Biochemist: The target is a Rad60/SUMO-like domain-containing protein from Archaea: MMIQVEDSRTGKLIKLDVKEHHKIERIVDIILKHMGLLQENRSYTLVLDGKELNPQLTIEDCIHKMGLKENDKLTLWARVVGGAW

The starting nanobody, numbered sequentially along its chain, is: DVQLVESGGGLVQPGGSLRLSCAASGRLSILAVMGWFRQAPGKEREFIGAIFLKDGIKYYALSEKGRFTISRDNSKNTLYLQMNSLRPEDTAVYYCAAFLTEDIAEEDHDYWGQGTLVTVSS

The two are predicted to dock like this:
């Protein structure tokens, strides 16, 4: 299943080919490794249509619960420095 | 002690397709990621895409706009790059690379092939 991910800070786009059993947390980890964003005090999440995807969900869960579809565009969103308020 | 040999490069007309192969040999069990890069004359090396060997996730630089597809044949230890709708801007030497870790953001790679030339010209 193809998805696109945009880094909300830079506008950089990538495409991922993922399988239904893959968890959102694994997908985020791969994006951070590719983009060189593995920084100590940040956390990142994927957002679909303004809704944060729980890192423990699988792609299959997102299809059924969040309406994720082939070629959908997700946004990689970083939390404010120092964590959530 | 991993060796990578690319093949399948050549001259192709704009709009054409080409499939590159990367034959891998040696201690393949130590590899975490395999991928494709290219370098056009006078330009920096450019990342095309990669496959994470642990779970088969592939990712691509969006600059190809879906024209390139990575696949592999585990029985032959071969990585493929299928290139469609080729343009003159795709003219470059194409490299297969393999990494011991999943950190591929830097161009510090553990293993490289020698490259295969792709020329797209009308």
């Amino acid at each position: 299943m193809m998805i696109q991910v945009e880094d909300s800070r830079t506008g950089k786009l990538i495409k991922l080919d993922v399988k239904e059993h893959h968890k959102i947390e694994r997908i985020v980890d791969i994006i951070l490794k590719h983009m060189g964003l593995l920084q100590e005090n940040r956390s990142y999440t994927l957002v679909l249509d303004g809704k944060e995807l729980n890192p423990q969900l699988t792609i299959e869960d997102c299809i059924h619960k969040m309406g994720l579809k082939e070629n959908d565009k997700l946004t990689l969103w970083a939390r404010v420095v120092g964590g959530a308020w | 002690d991993v060796q990578l040999v690319e093949s399948g490069g050549g001259l192709v007309q704009p709009g054409g397709s080409l499939r590159l192969s990367c034959a891998a040999s040696g201690r393949l069990s130590i590899l975490a990621v395999m991928g494709w890069f290219r370098q056009a004359p006078g330009k920096e090396r450019e990342f095309i895409g990669a496959i994470f060997l642990k779970d088969g996730i592939k990712y691509y630089a969006l600059s190809e706009k879906g024209r390139f597809t990575i696949s592999r044949d585990n029985s032959k230890n071969t990585l493929y790059l299928q290139m469609n709708s080729l343009r003159p801007e795709d003219t470059a030497v194409y490299y297969c690379a393999a990494f011991l870790t999943e950190d591929i953001a830097e161009e510090d790679h553990d293993y490289w092939g020698q490259g295969t030339l792709v020329t797209v010209s009308s």

Structural biologist: All structures and binding outcomes here are computer predictions, not measurements.

Biochemist: Are F52I and I104F together likely to strengthen binding?

Structural biologist: Yes, that is the prediction, and this variant becomes the parent sequence. In CDR3, Ile104 only grazes the target's helix, whereas Phe104 rests against target Ile30 and His34 and makes a backbone hydrogen bond to the latter. Position 52, in CDR2, touches Ile30 with either side chain. The larger ring at 104 plausibly explains the gain, though neither substitution appears alone.

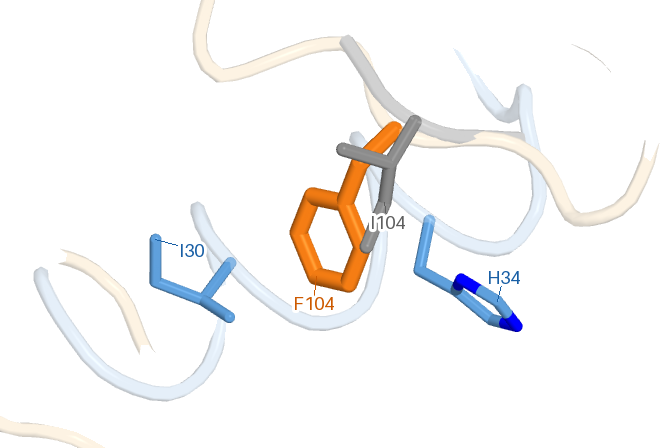
I104F, with the old side chain gray, the new one orange, and target Ile30 and His34 blue. These views use one predicted model apiece and draw its polar contacts as dashes; some don't hold up in repeat predictions, and the text doesn't count them.

Biochemist: Does F99S weaken binding?

Structural biologist: Yes, it is predicted to. Neither residue at this CDR3 position makes steady contact with the target, yet binder Ile52 and Phe104 both lose target Ile30, while binder Ile57 and Tyr59 pick it up. Phe99 may support the binding loops from within the nanobody, which a small serine would do poorly.

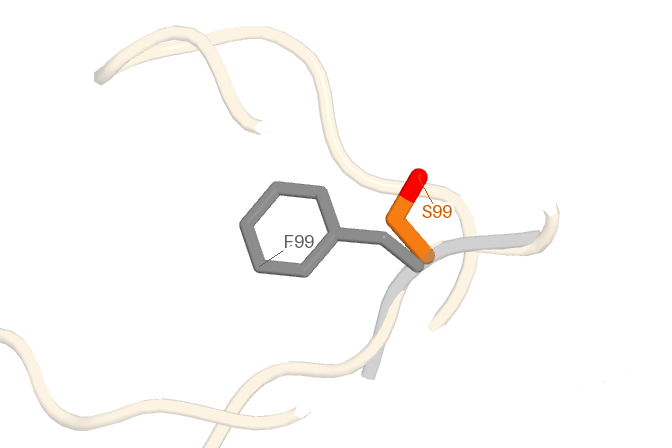
F99S, with no target residue close enough to draw.

Biochemist: How would you rate E106D for binding?

Structural biologist: Neutral, by prediction, so the parent sequence keeps Glu106. Both acids only brush target His34, which suggests that shortening this CDR3 side chain costs little.

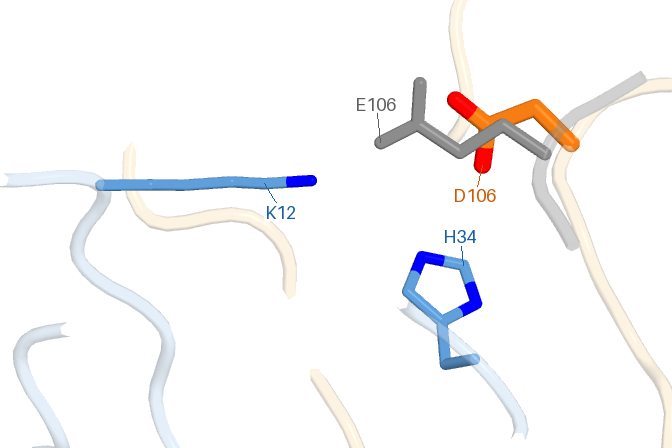
E106D near target Lys12 and His34.

Biochemist: Is the variant with A32S, K54S, D103P and A105R better, worse or tied?

Structural biologist: Far worse in the predictions. Binder Pro103 settles against target Ile30 and Lys33, where Asp103 only skims Lys33, but neighbouring Phe104 loses its Ile30 contact and its backbone bond to target His34. Proline may restrict CDR3 unfavorably. Binder positions 32, 54 and 105 have little direct contact, though they could share responsibility.

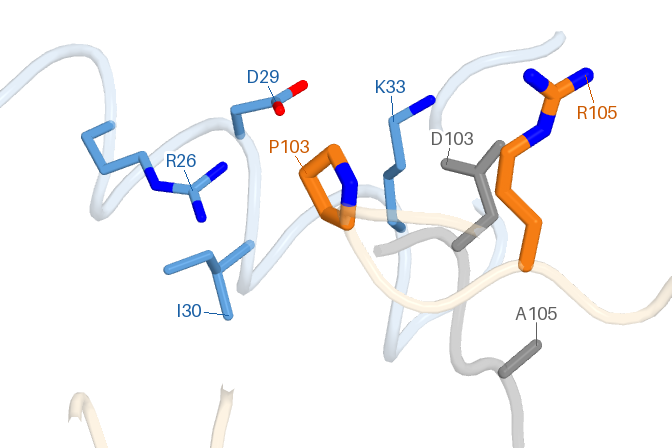
D103P and A105R near target Arg26, Asp29, Ile30 and Lys33, with the old binder laid onto the new pose.

Biochemist: Tell me whether combining K54S, F99S, D103G and H109I gains or loses affinity.

Structural biologist: It loses a great deal of predicted affinity. None of these binder positions grips the target before or after, but Phe104 again loses target Ile30 and the backbone bond to His34. F99S is already unfavorable alone, and a flexible glycine at 103 may unsettle the loop further.

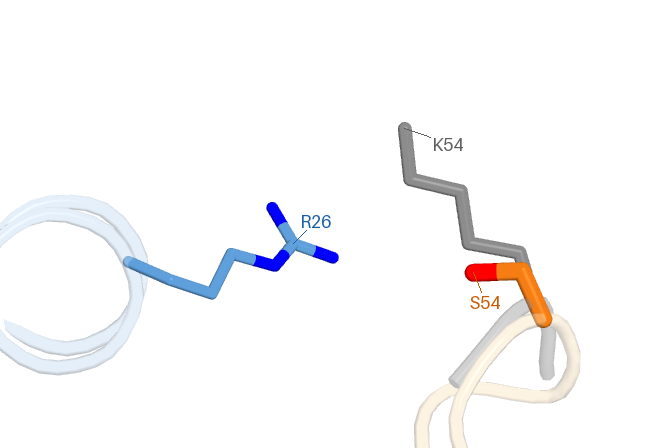
K54S beside target Arg26.

Biochemist: Does the D103G and A105G variant show enhanced affinity over the parent sequence?

Structural biologist: No, its computed affinity is sharply diminished. Binder Asp103 and Ala105 only graze the target's helix, but they flank Phe104. With glycine on both sides, that residue gives up target Ile30 and its backbone bond to His34. I infer that the loop becomes too flexible to hold the ring in place.

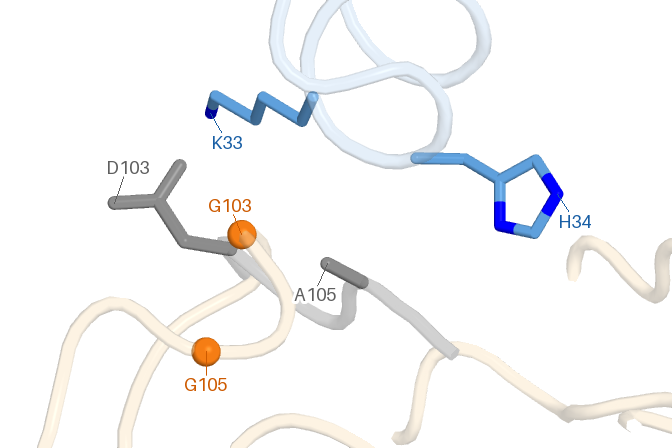
D103G and A105G near target Lys33 and His34.

Biochemist: Are I52V, L100R, D103K and A105G likely to strengthen binding?

Structural biologist: No, they are expected to weaken it greatly. Binder Val52 still meets target Ile30, and the other positions have little contact before or after, so the contacts don't explain the drop. Added positive charge may suit CDR3 poorly near target Arg26 and Lys33.

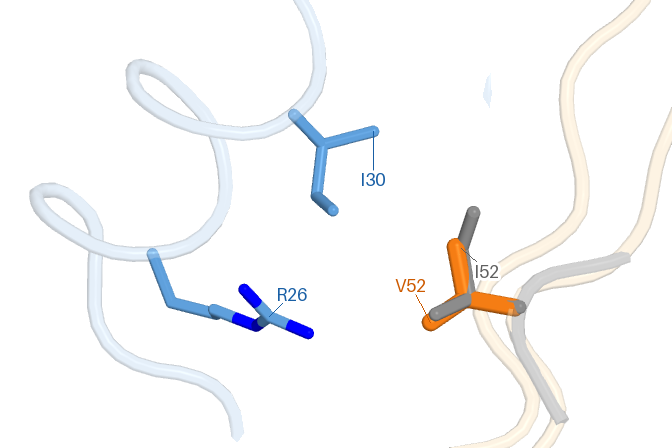
I52V beside target Arg26 and Ile30.

Biochemist: Does H109V weaken binding?

Structural biologist: No, it strengthens predicted binding, and Val109 joins the parent sequence. Neither histidine nor valine at this CDR3 position has a steady target contact. Elsewhere, binder Ile57 regains target Ile30, but that also happens in unfavorable variants. The benefit may be indirect, through the shape of the loop.

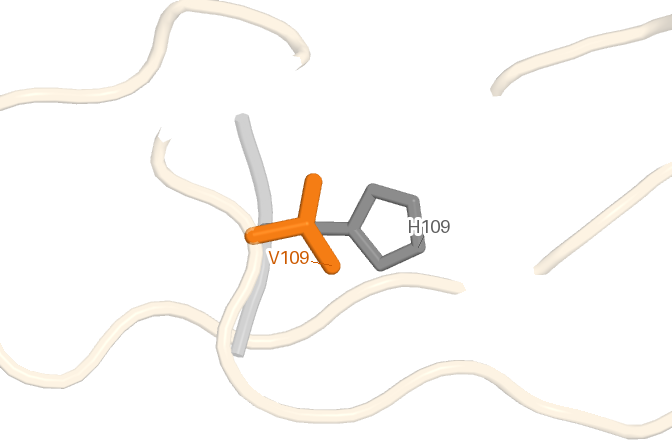
H109V, with no target residue within drawing range.

Biochemist: Rate K58N as a change to the binder.

Structural biologist: Harmful, the predictions say. Like Lys58, Asn58 in CDR2 lies against target Asp17 and pairs with it backbone to backbone. However, it has no positive charge to complement that acid, which probably matters. Binder Ile57 also slips off target Ile30.

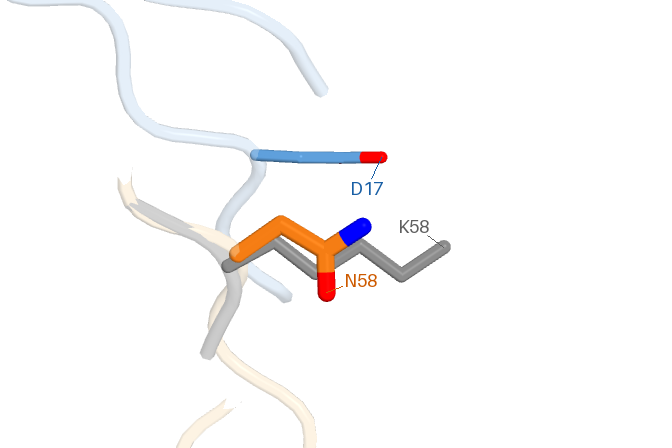
K58N beside target Asp17.

Biochemist: How would you tag F104Y: better, worse or a tie?

Structural biologist: Worse, as modelled. Binder Tyr104 keeps the phenylalanine's contacts with target Ile30, Lys33 and His34 and adds a hydrogen bond to the Ile30 backbone. Binder Lys58 even gains a salt bridge to target Asp17, so the contacts don't account for the loss. Perhaps stripping water from the hydroxyl costs more than its new bond repays.

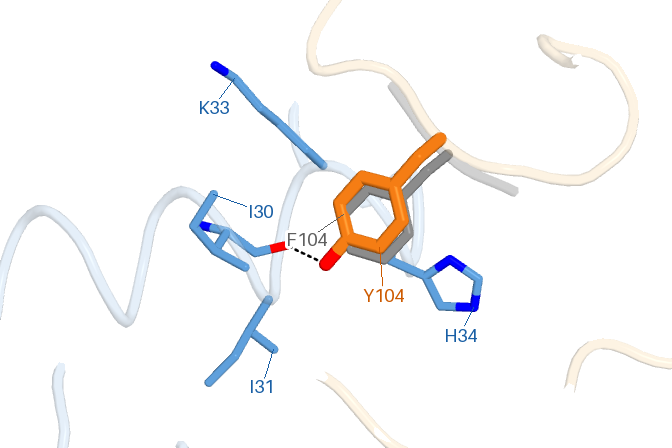
F104Y among target Ile30, Ile31, Lys33 and His34.

Biochemist: Does the variant with D55T and I57Q gain or lose affinity?

Structural biologist: It is predicted to lose heavily. In the parent sequence, Asp55 forms a salt bridge with target Arg26 and a backbone hydrogen bond to His22, while binder Ile57 sits against target His22 and Ile30. The variant cannot be placed reliably, so its contacts are unknown. Removing both a charge and a hydrophobic side chain plausibly undermines CDR2.

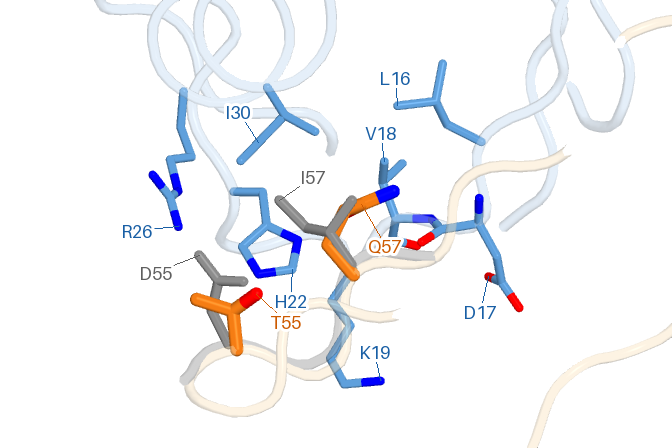
D55T and I57Q laid onto the earlier pose, near target His22, Arg26 and Ile30.

Biochemist: Do D55G, I57L, Y59H and D103W enhance affinity over the parent sequence?

Structural biologist: No, predicted affinity is greatly diminished, and no dependable binding geometry emerges. Glycine cannot replace binder Asp55's salt bridge to target Arg26. Binder Tyr59 normally nestles among target Ile14, Leu16, Ile31 and His34, a largely hydrophobic patch that may suit histidine less well. These effects cannot be separated from those at 57 and 103.

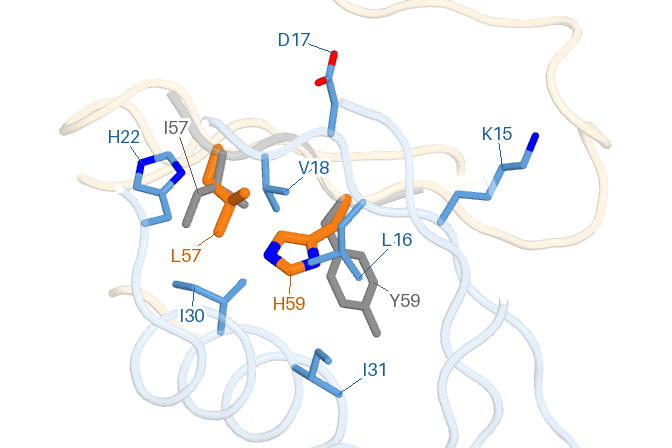
Y59H and I57L laid onto the earlier pose, near target Leu16, His22, Ile30 and Ile31.

Biochemist: Is I52G with Y59F likely to strengthen binding?

Structural biologist: No, modelled binding is much weaker, and the pose is uncertain. Glycine removes the binder side chain that meets target Ile30. Phenylalanine keeps the ring at 59 but lacks the hydroxyl, which can hydrogen-bond to target His34. Either loss could matter.

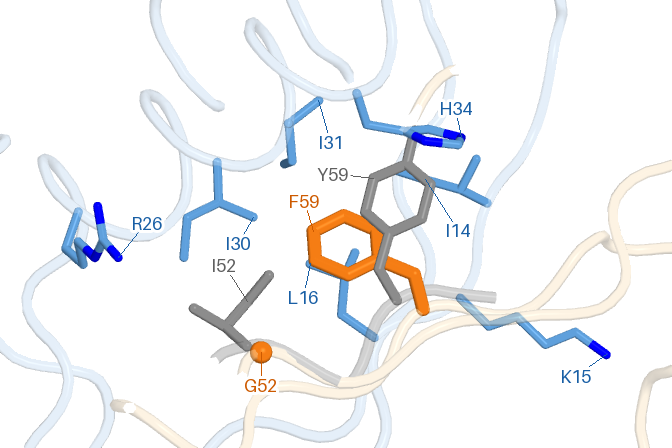
Y59F and I52G near target Ile14, Leu16, Ile30, Ile31 and His34.

Biochemist: Does the combination of L28T, I52F, K54I and A105R weaken binding?

Structural biologist: No, it is predicted to strengthen it, and this becomes the parent sequence. Binder Ile54 removes a positive charge close to target Arg26, and Phe52 returns a ring to target Ile30. Binder Arg105 lies against target His34, which alanine only grazes, while position 28 in CDR1 still has no steady contact.

Binder Phe104 loses its backbone bond to His34, but Tyr59 gains a hydrogen bond there and a contact with Ile30, and Lys58 forms its salt bridge with target Asp17. Less repulsion and fuller packing may both help, though no single substitution can take the credit.

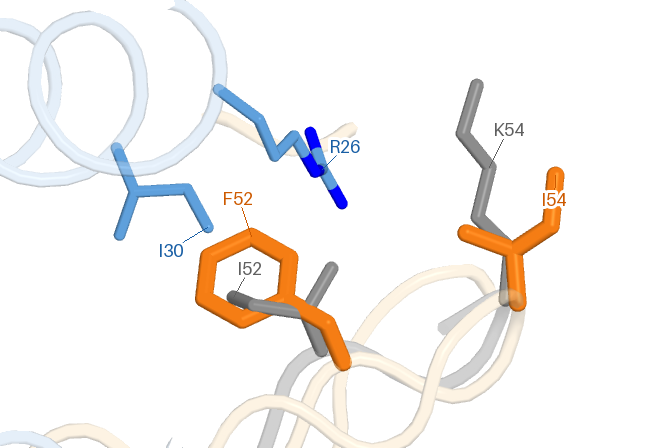
I52F and K54I beside target Arg26 and Ile30.

Biochemist: How do you rate F52V with D103P?

Structural biologist: Very harmful to predicted binding. In the parent sequence, Phe52 leans on target Ile30 and Asp103 just reaches target Lys33. Valine offers less surface and proline constrains the backbone, but without a trustworthy pose those remain guesses at the cause.

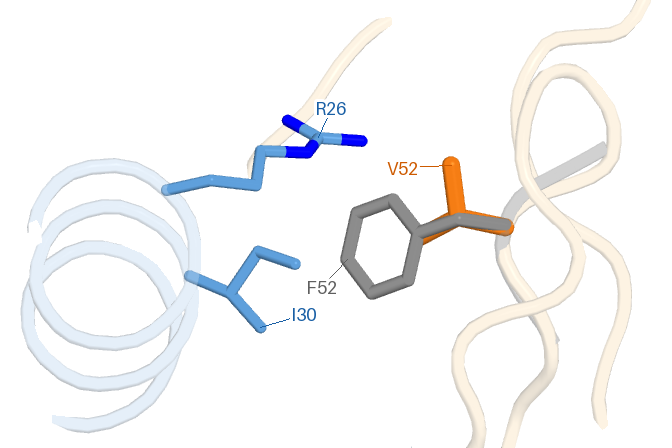
F52V laid onto the earlier pose, near target Arg26 and Ile30.

Biochemist: And F52V with E102D: better, worse or a tie?

Structural biologist: Far worse, as computed. Binder Asp102 keeps the glutamate's salt bridges to target Arg26 and Lys33, and remains near the like-charged Asp29. Binder Val52, though, hardly reaches target Ile30, and Tyr59 loses both Ile30 and its hydrogen bond to target His34. That points toward lost bulk at 52, although the shorter acid may contribute.

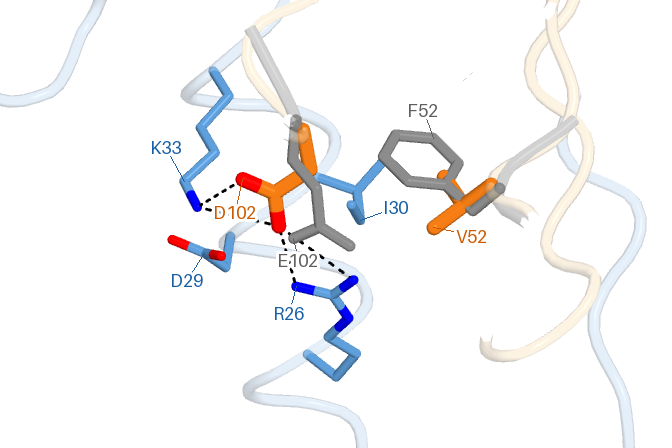
E102D and F52V near target Arg26, Asp29, Ile30 and Lys33.

Biochemist: Tell me whether F52I, L100R, D103R and E107Q together gain or lose affinity.

Structural biologist: They lose much of the predicted affinity, leaving no reliable pose. Isoleucine at binder position 52 reaches target Ile30 in earlier variants, and the other positions have little target contact in the parent sequence. Their substitutions all make CDR3 more positive, which may repel target Arg26 and Lys33.

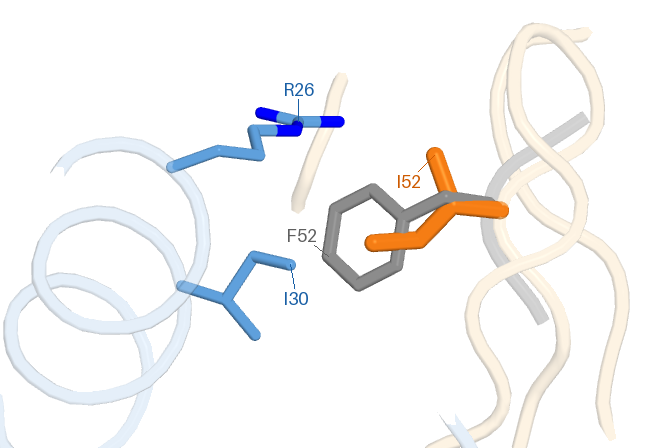
F52I beside target Arg26 and Ile30.

Biochemist: Which design ranks highest overall?

Structural biologist: The one carrying L28T, K54I, I104F, A105R and H109V, with position 52 back at phenylalanine. Its predicted binding is far better than the starting nanobody's, and its interface is modelled with confidence: DVQLVESGGGLVQPGGSLRLSCAASGRTSILAVMGWFRQAPGKEREFIGAIFLIDGIKYYALSEKGRFTISRDNSKNTLYLQMNSLRPEDTAVYYCAAFLTEDFREEDVDYWGQGTLVTVSS

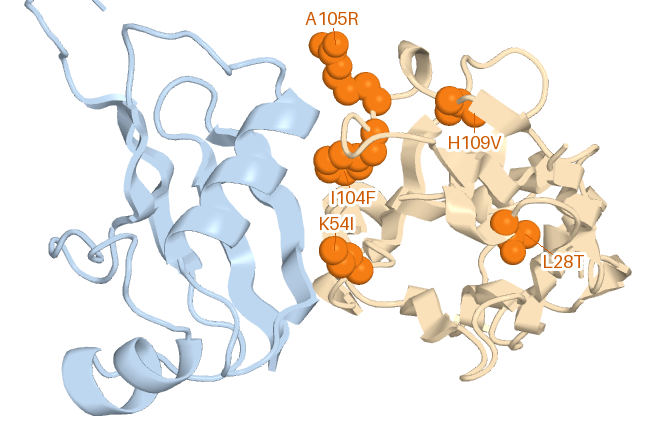
The final complex, with the target pale blue, the binder pale orange and side chains that differ from the start as orange spheres.

Biochemist: What does this target want from a binder?

Structural biologist: The predictions favor hydrophobic cover for the target's helix around Ile30 and His34, supplied by binder Phe52, Ile57, Tyr59 and Phe104, with Phe47 and Arg105 also against His34. Phenylalanine is preferred to tyrosine at 104. Along the target's strand, binder Lys58 and Tyr60 pair backbone to backbone with Asp17 and Lys15, and binder Leu62 covers target Leu13 and Lys15.

They also favor complementary charges: acids at binder positions 55 and 102 facing target Arg26, with 102 also reaching Lys33, and lysine at 58 facing target Asp17. Away from direct contact, the binder does better with phenylalanine than serine at 99, and with valine than histidine at 109.

The predictions argue against glycines flanking Phe104 and, less certainly, against small residues at 52 or added positive charge at 100 and 103. Every variant replacing Asp103 fares far worse, though always alongside other substitutions, so keeping it is the cautious choice.